Client: What about the phenylalanine in the site on this target, a histidine kinase/HSP90-like ATPase domain-containing protein from Planctomycetota? The binder is a nanobody, and both chains are numbered sequentially.

The target: MSHHWIDPKACQSLAILVETVSCALLTQHSSPICVEVDVEPELPVPGDGEKIADLVRNMVGQAIEHMGSKGGELMITAVDSATGVELEIADSGPALEERHTTIPFAAAALGAKVRWQNCPQGGVAATVAFRPQAGASRMAA

The starting nanobody: QVQLVESGGGLVQAGGSLRLSCAASGFTFGNALMAWYRQAPGKEREWVAAIILPDGSTKYADSVKGRFTISRDNAKNTVYLQMNSLKPEDTAVYYCYVQAQSSYWGQGTQVTVSA

A model of the two together, with the target as the first chain:
Amino acid sequence: MSHHWIDPKACQSLAILVETVSCALLTQHSSPICVEVDVEPELPVPGDGEKIADLVRNMVGQAIEHMGSKGGELMITAVDSATGVELEIADSGPALEERHTTIPFAAAALGAKVRWQNCPQGGVAATVAFRPQAGASRMAA
Amino acid sequence: QVQLVESGGGLVQAGGSLRLSCAASGFTFGNALMAWYRQAPGKEREWVAAIILPDGSTKYADSVKGRFTISRDNAKNTVYLQMNSLKPEDTAVYYCYVQAQSSYWGQGTQVTVSA
């Protein structure tokens, strides 16, 4: 898995897409980062796979940069809710006041909302709220 | 308090040009993304173009590349969409959007391109 490339246009699983993108970024990183991905394997990619891969690459990349040479912990989760899929990328790096965040173009192209919040235990969580997708599984209204 | 005011929409013949403006207030132009979206009747709102305010970098939807240009005037806190070579398919309500700490939408301006 970690030695294979996946075509984002063909990838159907959000879990696999996130794992593949994160692994590729981490092979370029010299600091000790512990990564946990807790995304249901059956959760579909919630939109254009290439744009979502770009968004994940940017967001995970920002988290890795902010953790710096000390490394740390990276936790990636997703939930499928009535308002759409929410992807959360939480890192153990410095507080929001000490970092520079940039909204990726892919978020605008996907119609996704991005926000950052300080975590109570330290670190920062970035949340991406995707638009509801036609045919996606969702909780009943 | 963020406010976005669009202007510049109207009726134009195919092949013509329009320039949309979005005047923004209530936030610092620094660390934000501004974008234009459009929504045709019976269709979902779609992204058209975006600009990253700190560095001025831009990106466009494939359907408008080469015809539309997004730009900014930081002194006026205004973002523009220059629309050239307009087609009937460009007919839509055009919305200004800002994503900063939160996201905000303008009220929209109608663009109608007649054959």

Consultant: That is F105, in a helix with A107, A108 and A109, between a loop carrying I103 and a strand running from A112 to V114. The nanobody's L33, A50, I52, S57 and K59 gather around it, while framework residues Y37 and W47 meet the helix at A108. All the structures and effects on binding here are a prediction model's presumably reasonable guesses, and none is measured.

Client: What happens with I52->N and Q99->L together?

Consultant: I52, in CDR2, rests on the target's F105. Q99, in CDR3, lies against the target's I103 and hydrogen bonds to the backbone of V114. Predicted affinity falls, and the mutant has no reliable docked position. A hydrophobic contact and a hydrogen bond are both at stake, so neither mutation can be blamed alone.

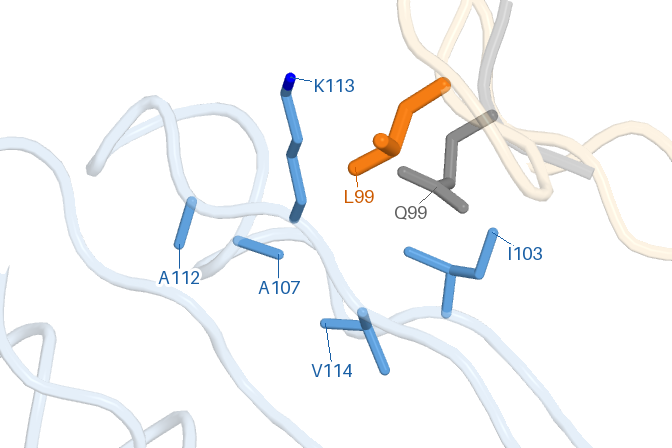
Q99->L near the target's I103 and V114, with the old side chain gray, the new one orange and target residues blue. In every panel, a dashed line is a polar contact in that particular model; the text follows the consensus of the predictions, so the two can differ.

Client: And N31->I paired with Q99->L?

Consultant: N31, in CDR1, hydrogen bonds to the backbone of the target's T101, and Q99 to that of V114. This is a poorer predicted binder, again without a trustworthy placement. Neither new side chain can hydrogen bond, which may matter, but their effects cannot be separated.

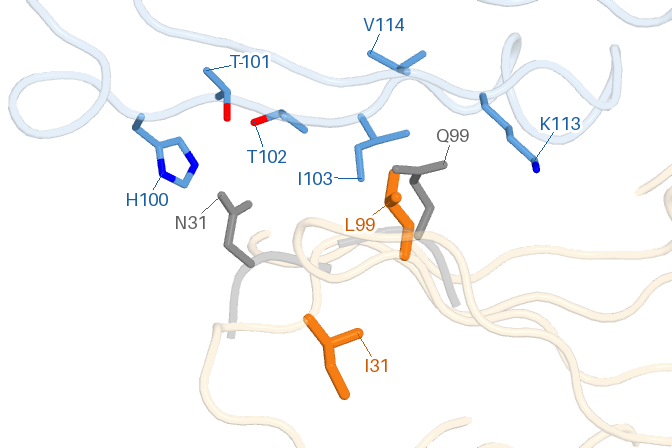
N31->I and Q99->L, laid onto the earlier pose, near the target's T101, I103 and V114.

Client: What does Y97->L do?

Consultant: Y97, in CDR3, only grazes the target's A112 and K113. The mutation is predicted to be deleterious, and the binding mode becomes uncertain. Such light contacts don't explain that, though the ring may support neighboring nanobody residues.

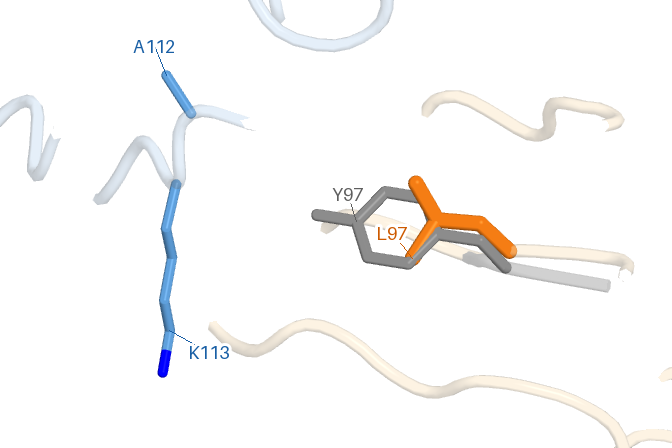
Y97->L beside the target's A112 and K113.

Client: How about K59->V?

Consultant: K59, in CDR2, leans on the target's F105. Predicted affinity falls, with no dependable model of the complex. Lysine's long hydrocarbon stem can lie along an aromatic ring, and valine may be too short to replace it.

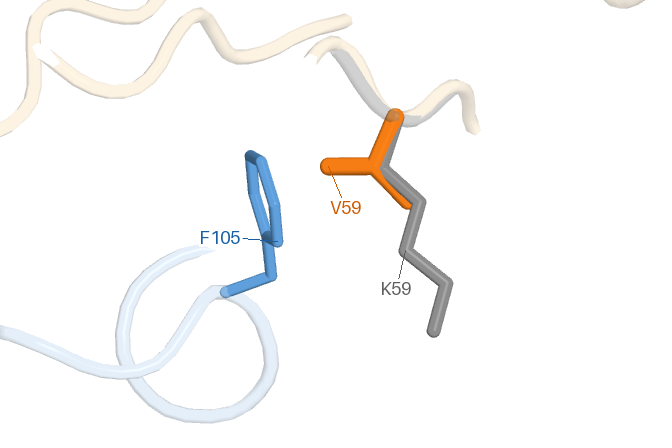
K59->V, laid onto the earlier pose, beside the target's F105.

Client: Suppose I52->Q is combined with S103->W?

Consultant: I52 sits on the target's F105, and the nanobody's S103, in CDR3, just brushes the target's K113. Predicted affinity rises sharply, and this mutant becomes the template, the design that further mutations build on. Q52 keeps the F105 contact and adds a hydrogen bond to the backbone of the target's I103. W103 spreads against the target's K113 and R115, whose long side chains suit a broad ring. Either mutation or both could drive the gain.

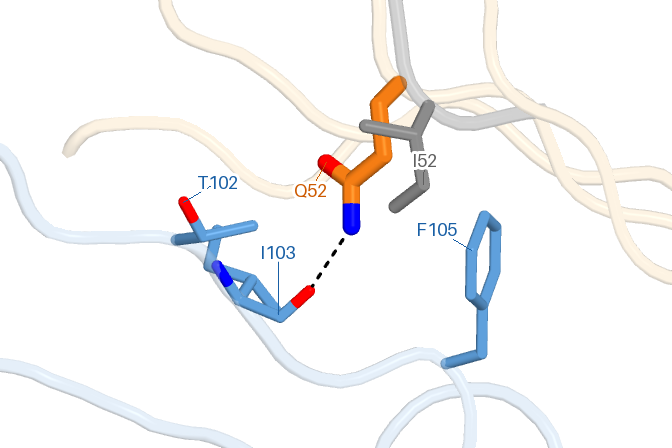
I52->Q among the target's T102, I103 and F105.

Client: What of Q101->E in the nanobody?

Consultant: This CDR3 glutamine has no lasting contact with the target. The mutation is predicted to be neutral, so the template stays. The glutamate finds no partner either, which probably explains the indifference. Elsewhere, the nanobody's E44 gains a salt bridge to the target's R131, and L33 loses touch with the target's A108.

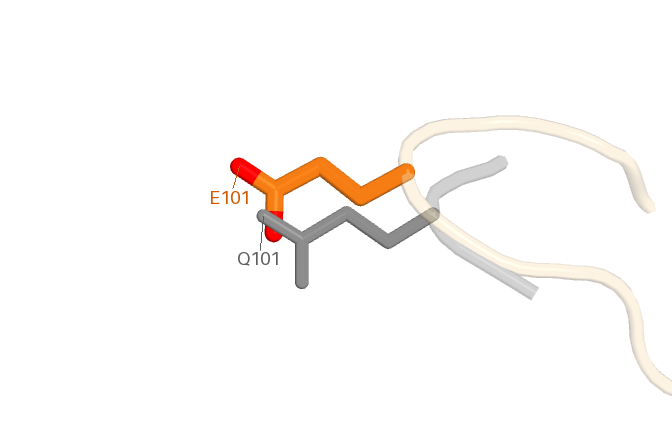
Q101->E, with no target residue close enough to draw.

Client: And L33->K?

Consultant: L33, in CDR1, nestles among the target's I103, F105 and A108. Lysine makes a much poorer predicted binder, with no convincing docked arrangement. The likely cost is burying a charge among nonpolar side chains.

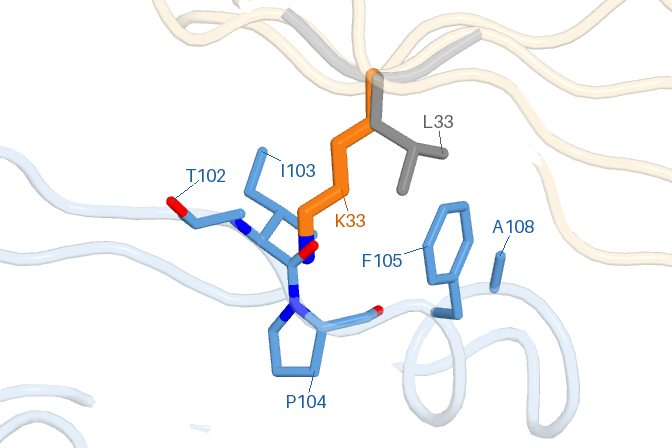
L33->K, laid onto the earlier pose, near the target's I103, F105 and A108.

Client: Where does Q52->S lead?

Consultant: Q52 touches the target's F105 and bonds to the backbone of its I103. Predicted affinity falls, so glutamine stays. Serine still meets F105 but loses the hydrogen bond, which suggests that a polar group here needs enough reach to get to the loop.

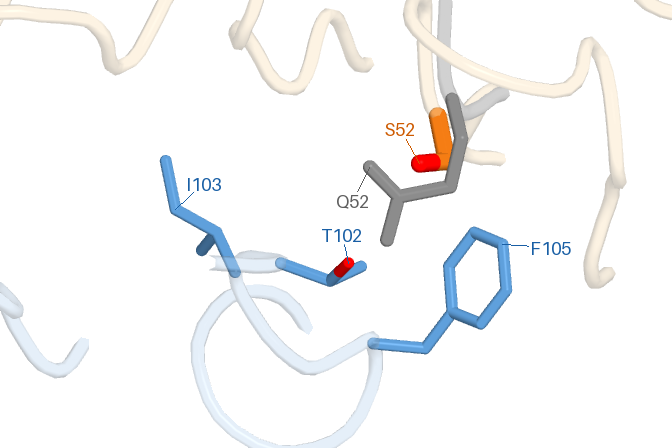
Q52->S near the target's T102, I103 and F105.

Client: What if Q52->S comes with S57->M?

Consultant: Q52 has those same two contacts, while S57, also in CDR2, now only skims the target's F105. The pair is predicted to be strongly deleterious. Both new residues touch F105, and the backbone bond is again missing. Since the drop exceeds that for Q52->S alone, methionine seems to add a penalty in this setting, perhaps by crowding the ring.

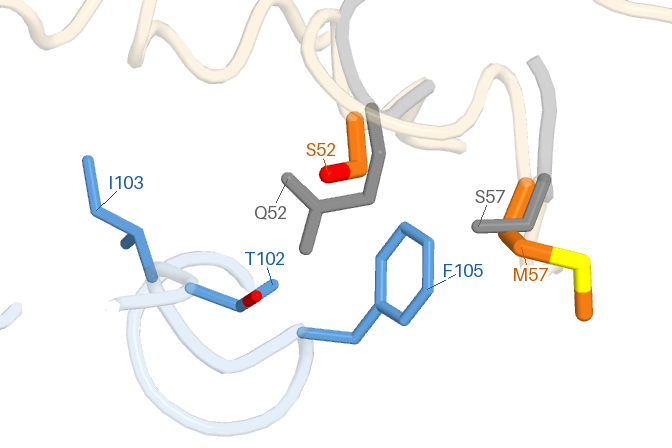
Q52->S and S57->M near the target's I103 and F105.

Client: How does L33->V fare?

Consultant: The leucine spans the target's I103, F105 and A108. With valine, predicted affinity falls steeply. It holds I103 and A108 but no longer reaches F105. The nanobody's W47 also lets go of A108, while Y37 gains a hydrogen bond to the backbone of the target's G111. Being nonpolar is apparently not enough without the length to meet the ring.

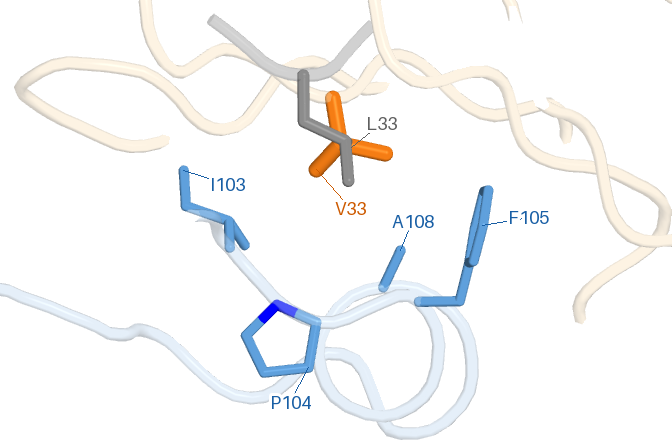
L33->V beside the target's I103, F105 and A108.

Client: What about A50->Q?

Consultant: A50, in CDR2, sets its methyl group against the target's F105. This mutant is a far poorer predicted binder and cannot be placed with confidence. There is probably little room here for a longer, polar side chain.

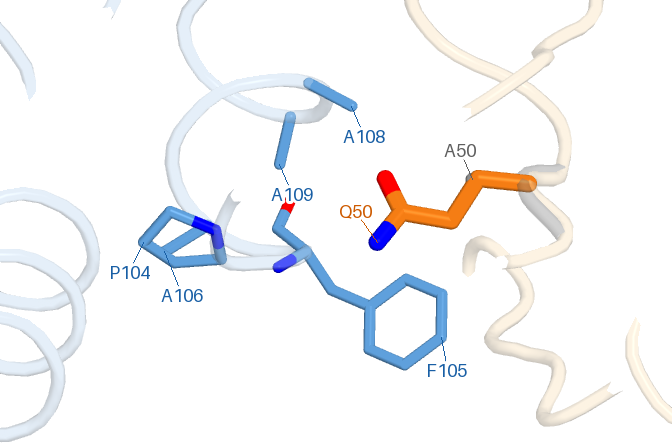
A50->Q, laid onto the earlier pose, near the target's F105, A108 and A109.

Client: And L33->F?

Consultant: Again the mutation replaces the leucine touching the target's I103, F105 and A108. It is predicted to be deleterious, though less so than valine or lysine. Phenylalanine keeps all of those partners, and the nanobody's Y37 now presses on A108, so the contacts don't explain the loss. A rigid, flat ring may simply fit less comfortably.

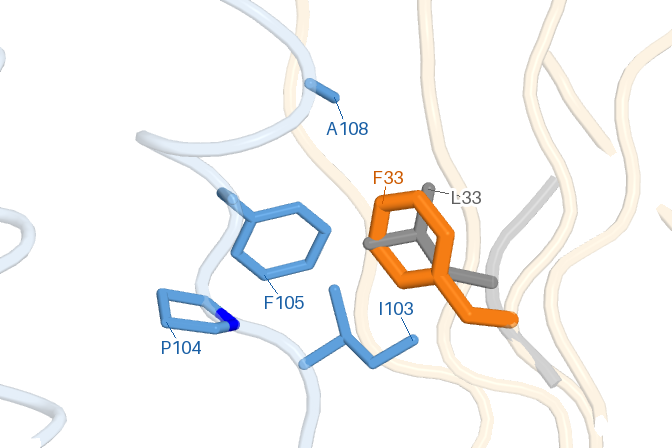
L33->F among the target's I103, F105 and A108.

Client: What comes of A35->G?

Consultant: A35, at the end of CDR1, makes no consistent contact with the target. Predicted affinity rises, and the mutant becomes the template. Glycine makes no contact either, but the nanobody's Y97 and W103 now pack against the target's A108, and Q99 shifts its backbone hydrogen bond from the target's V114 to A112. Removing the methyl group plausibly lets these neighbors settle around the helix.

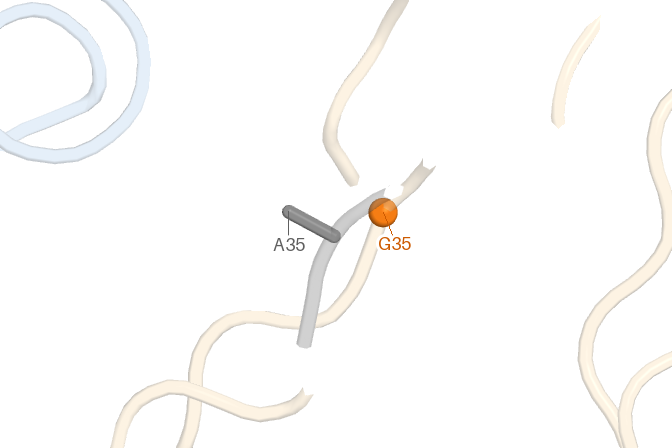
A35->G, with no target residue near enough to show.

Client: What does Q99->L do by itself on this template?

Consultant: Q99 now lies against the target's I103 and bonds to the backbone of A112. The mutation is predicted to be beneficial and is carried forward. Leucine gives up the hydrogen bond but contacts the target's I103, A107 and A108, a nonpolar patch that probably suits it better than it suits an amide. The earlier losing mutants containing Q99->L had a second mutation and a different template, and either difference could account for the contrast.

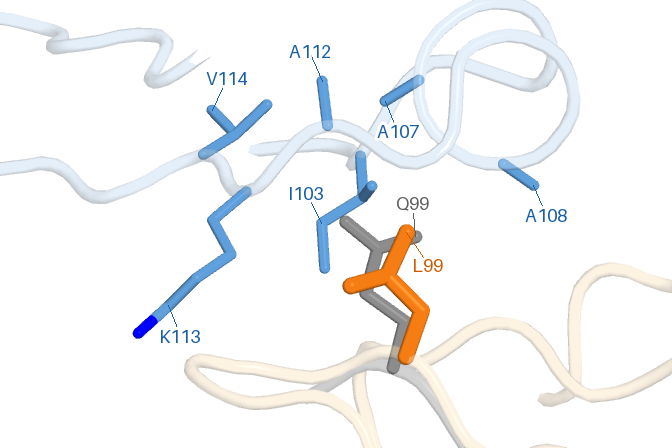
Q99->L among the target's I103, A107, A108 and A112.

Client: How about N31->D?

Consultant: N31 still bonds to the backbone of the target's T101. Predicted affinity hardly moves, and asparagine is kept. Aspartate loses the bond and only lightly touches the target's H100, T101 and I103. That bond seems dispensable, at least with a similarly sized polar replacement.

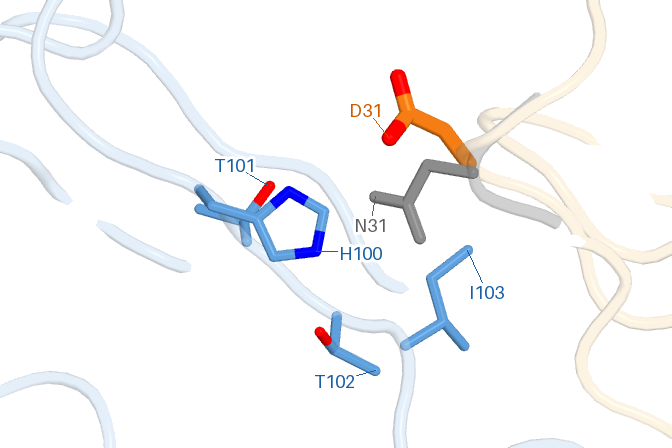
N31->D beside the target's H100, T101 and I103.

Client: And the nanobody's A100->S?

Consultant: A100, in CDR3, makes only glancing contact with the target's I103 and V114. Serine is predicted to be neutral and is not adopted. It grazes the same residues, so the added hydroxyl apparently finds nothing useful to do.

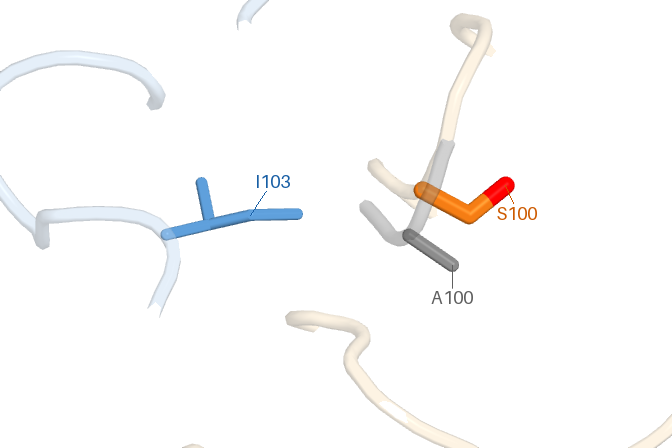
A100->S near the target's I103.

Client: What happens with T58->H?

Consultant: T58, in CDR2, is at the fringe of the target's F105. The mutant is neither a better nor a poorer predicted binder, leaving the template as it is. Histidine stays just as marginal, presumably because this side chain points mostly away from the ring.

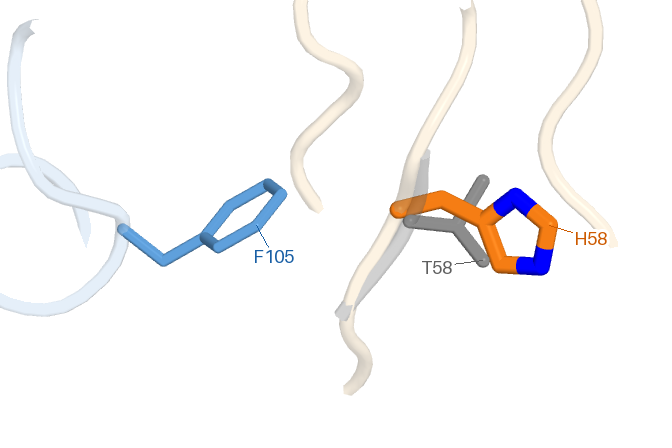
T58->H near the target's F105.

Client: And L33->E?

Consultant: In this template, L33 packs against the target's I103 and F105. Predicted affinity falls a long way, and no credible binding mode emerges. As with lysine, a charge probably cannot shed its water cheaply in this nonpolar spot.

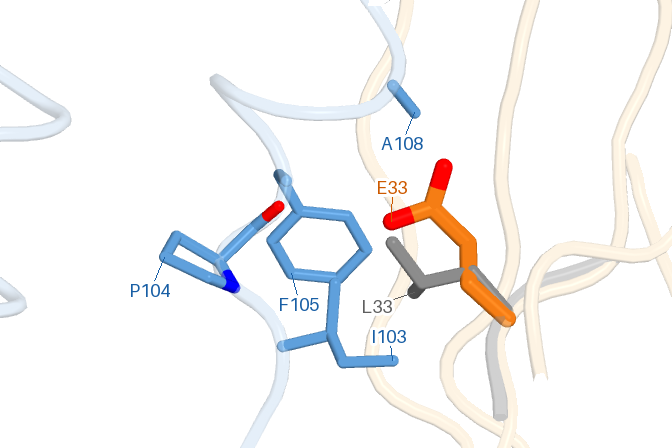
L33->E, laid onto the earlier pose, near the target's I103, F105 and A108.

Client: Which design comes out best overall?

Consultant: The one carrying A35->G, I52->Q, Q99->L and S103->W. It is a far better predicted binder than the starting nanobody, and its interface is modelled with confidence.

Its sequence: QVQLVESGGGLVQAGGSLRLSCAASGFTFGNALMGWYRQAPGKEREWVAAIQLPDGSTKYADSVKGRFTISRDNAKNTVYLQMNSLKPEDTAVYYCYVLAQSWYWGQGTQVTVSA

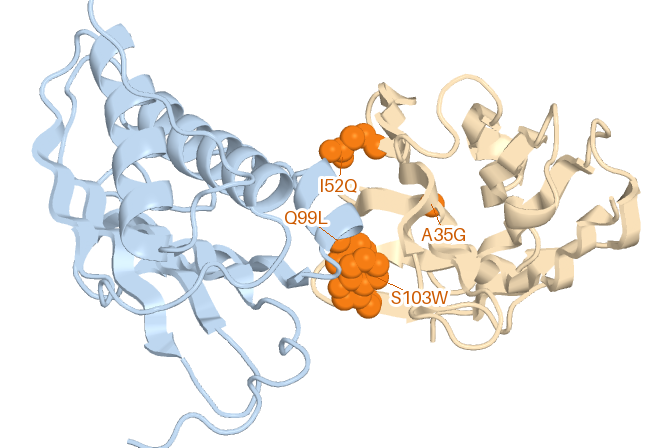
The whole final complex, with the target pale blue, the nanobody pale orange and the side chains that differ from the start as orange spheres.

Client: So what does this target want from a binder?

Consultant: The predictions favor a close nonpolar fit around the target's I103, F105 and A108, edged with hydrogen bonds to its backbone. Around F105, that means leucine at nanobody position 33, a small alanine at 50, the long stem of K59, and a glutamine at 52 that also reaches the backbone of I103.

Along the target's helix, they favor L99 against A107 and A108, Y97 against A108, and glycine at 35, which seems to make room. W47 covers A108 and A109 while Y37 bonds to their backbone. The nanobody's W103 bridges from A108 to K113 and bonds to the backbone of A112, although its own share of the predicted gain is never isolated.

They disfavor charge or a change of size at nanobody position 33, a long polar residue at 50, shorter side chains at 52 and 59, leucine at 97, and probably bulk at 57. Its positions 31, 58, 100 and 101 each tolerate the single substitution tried, with no predicted gain.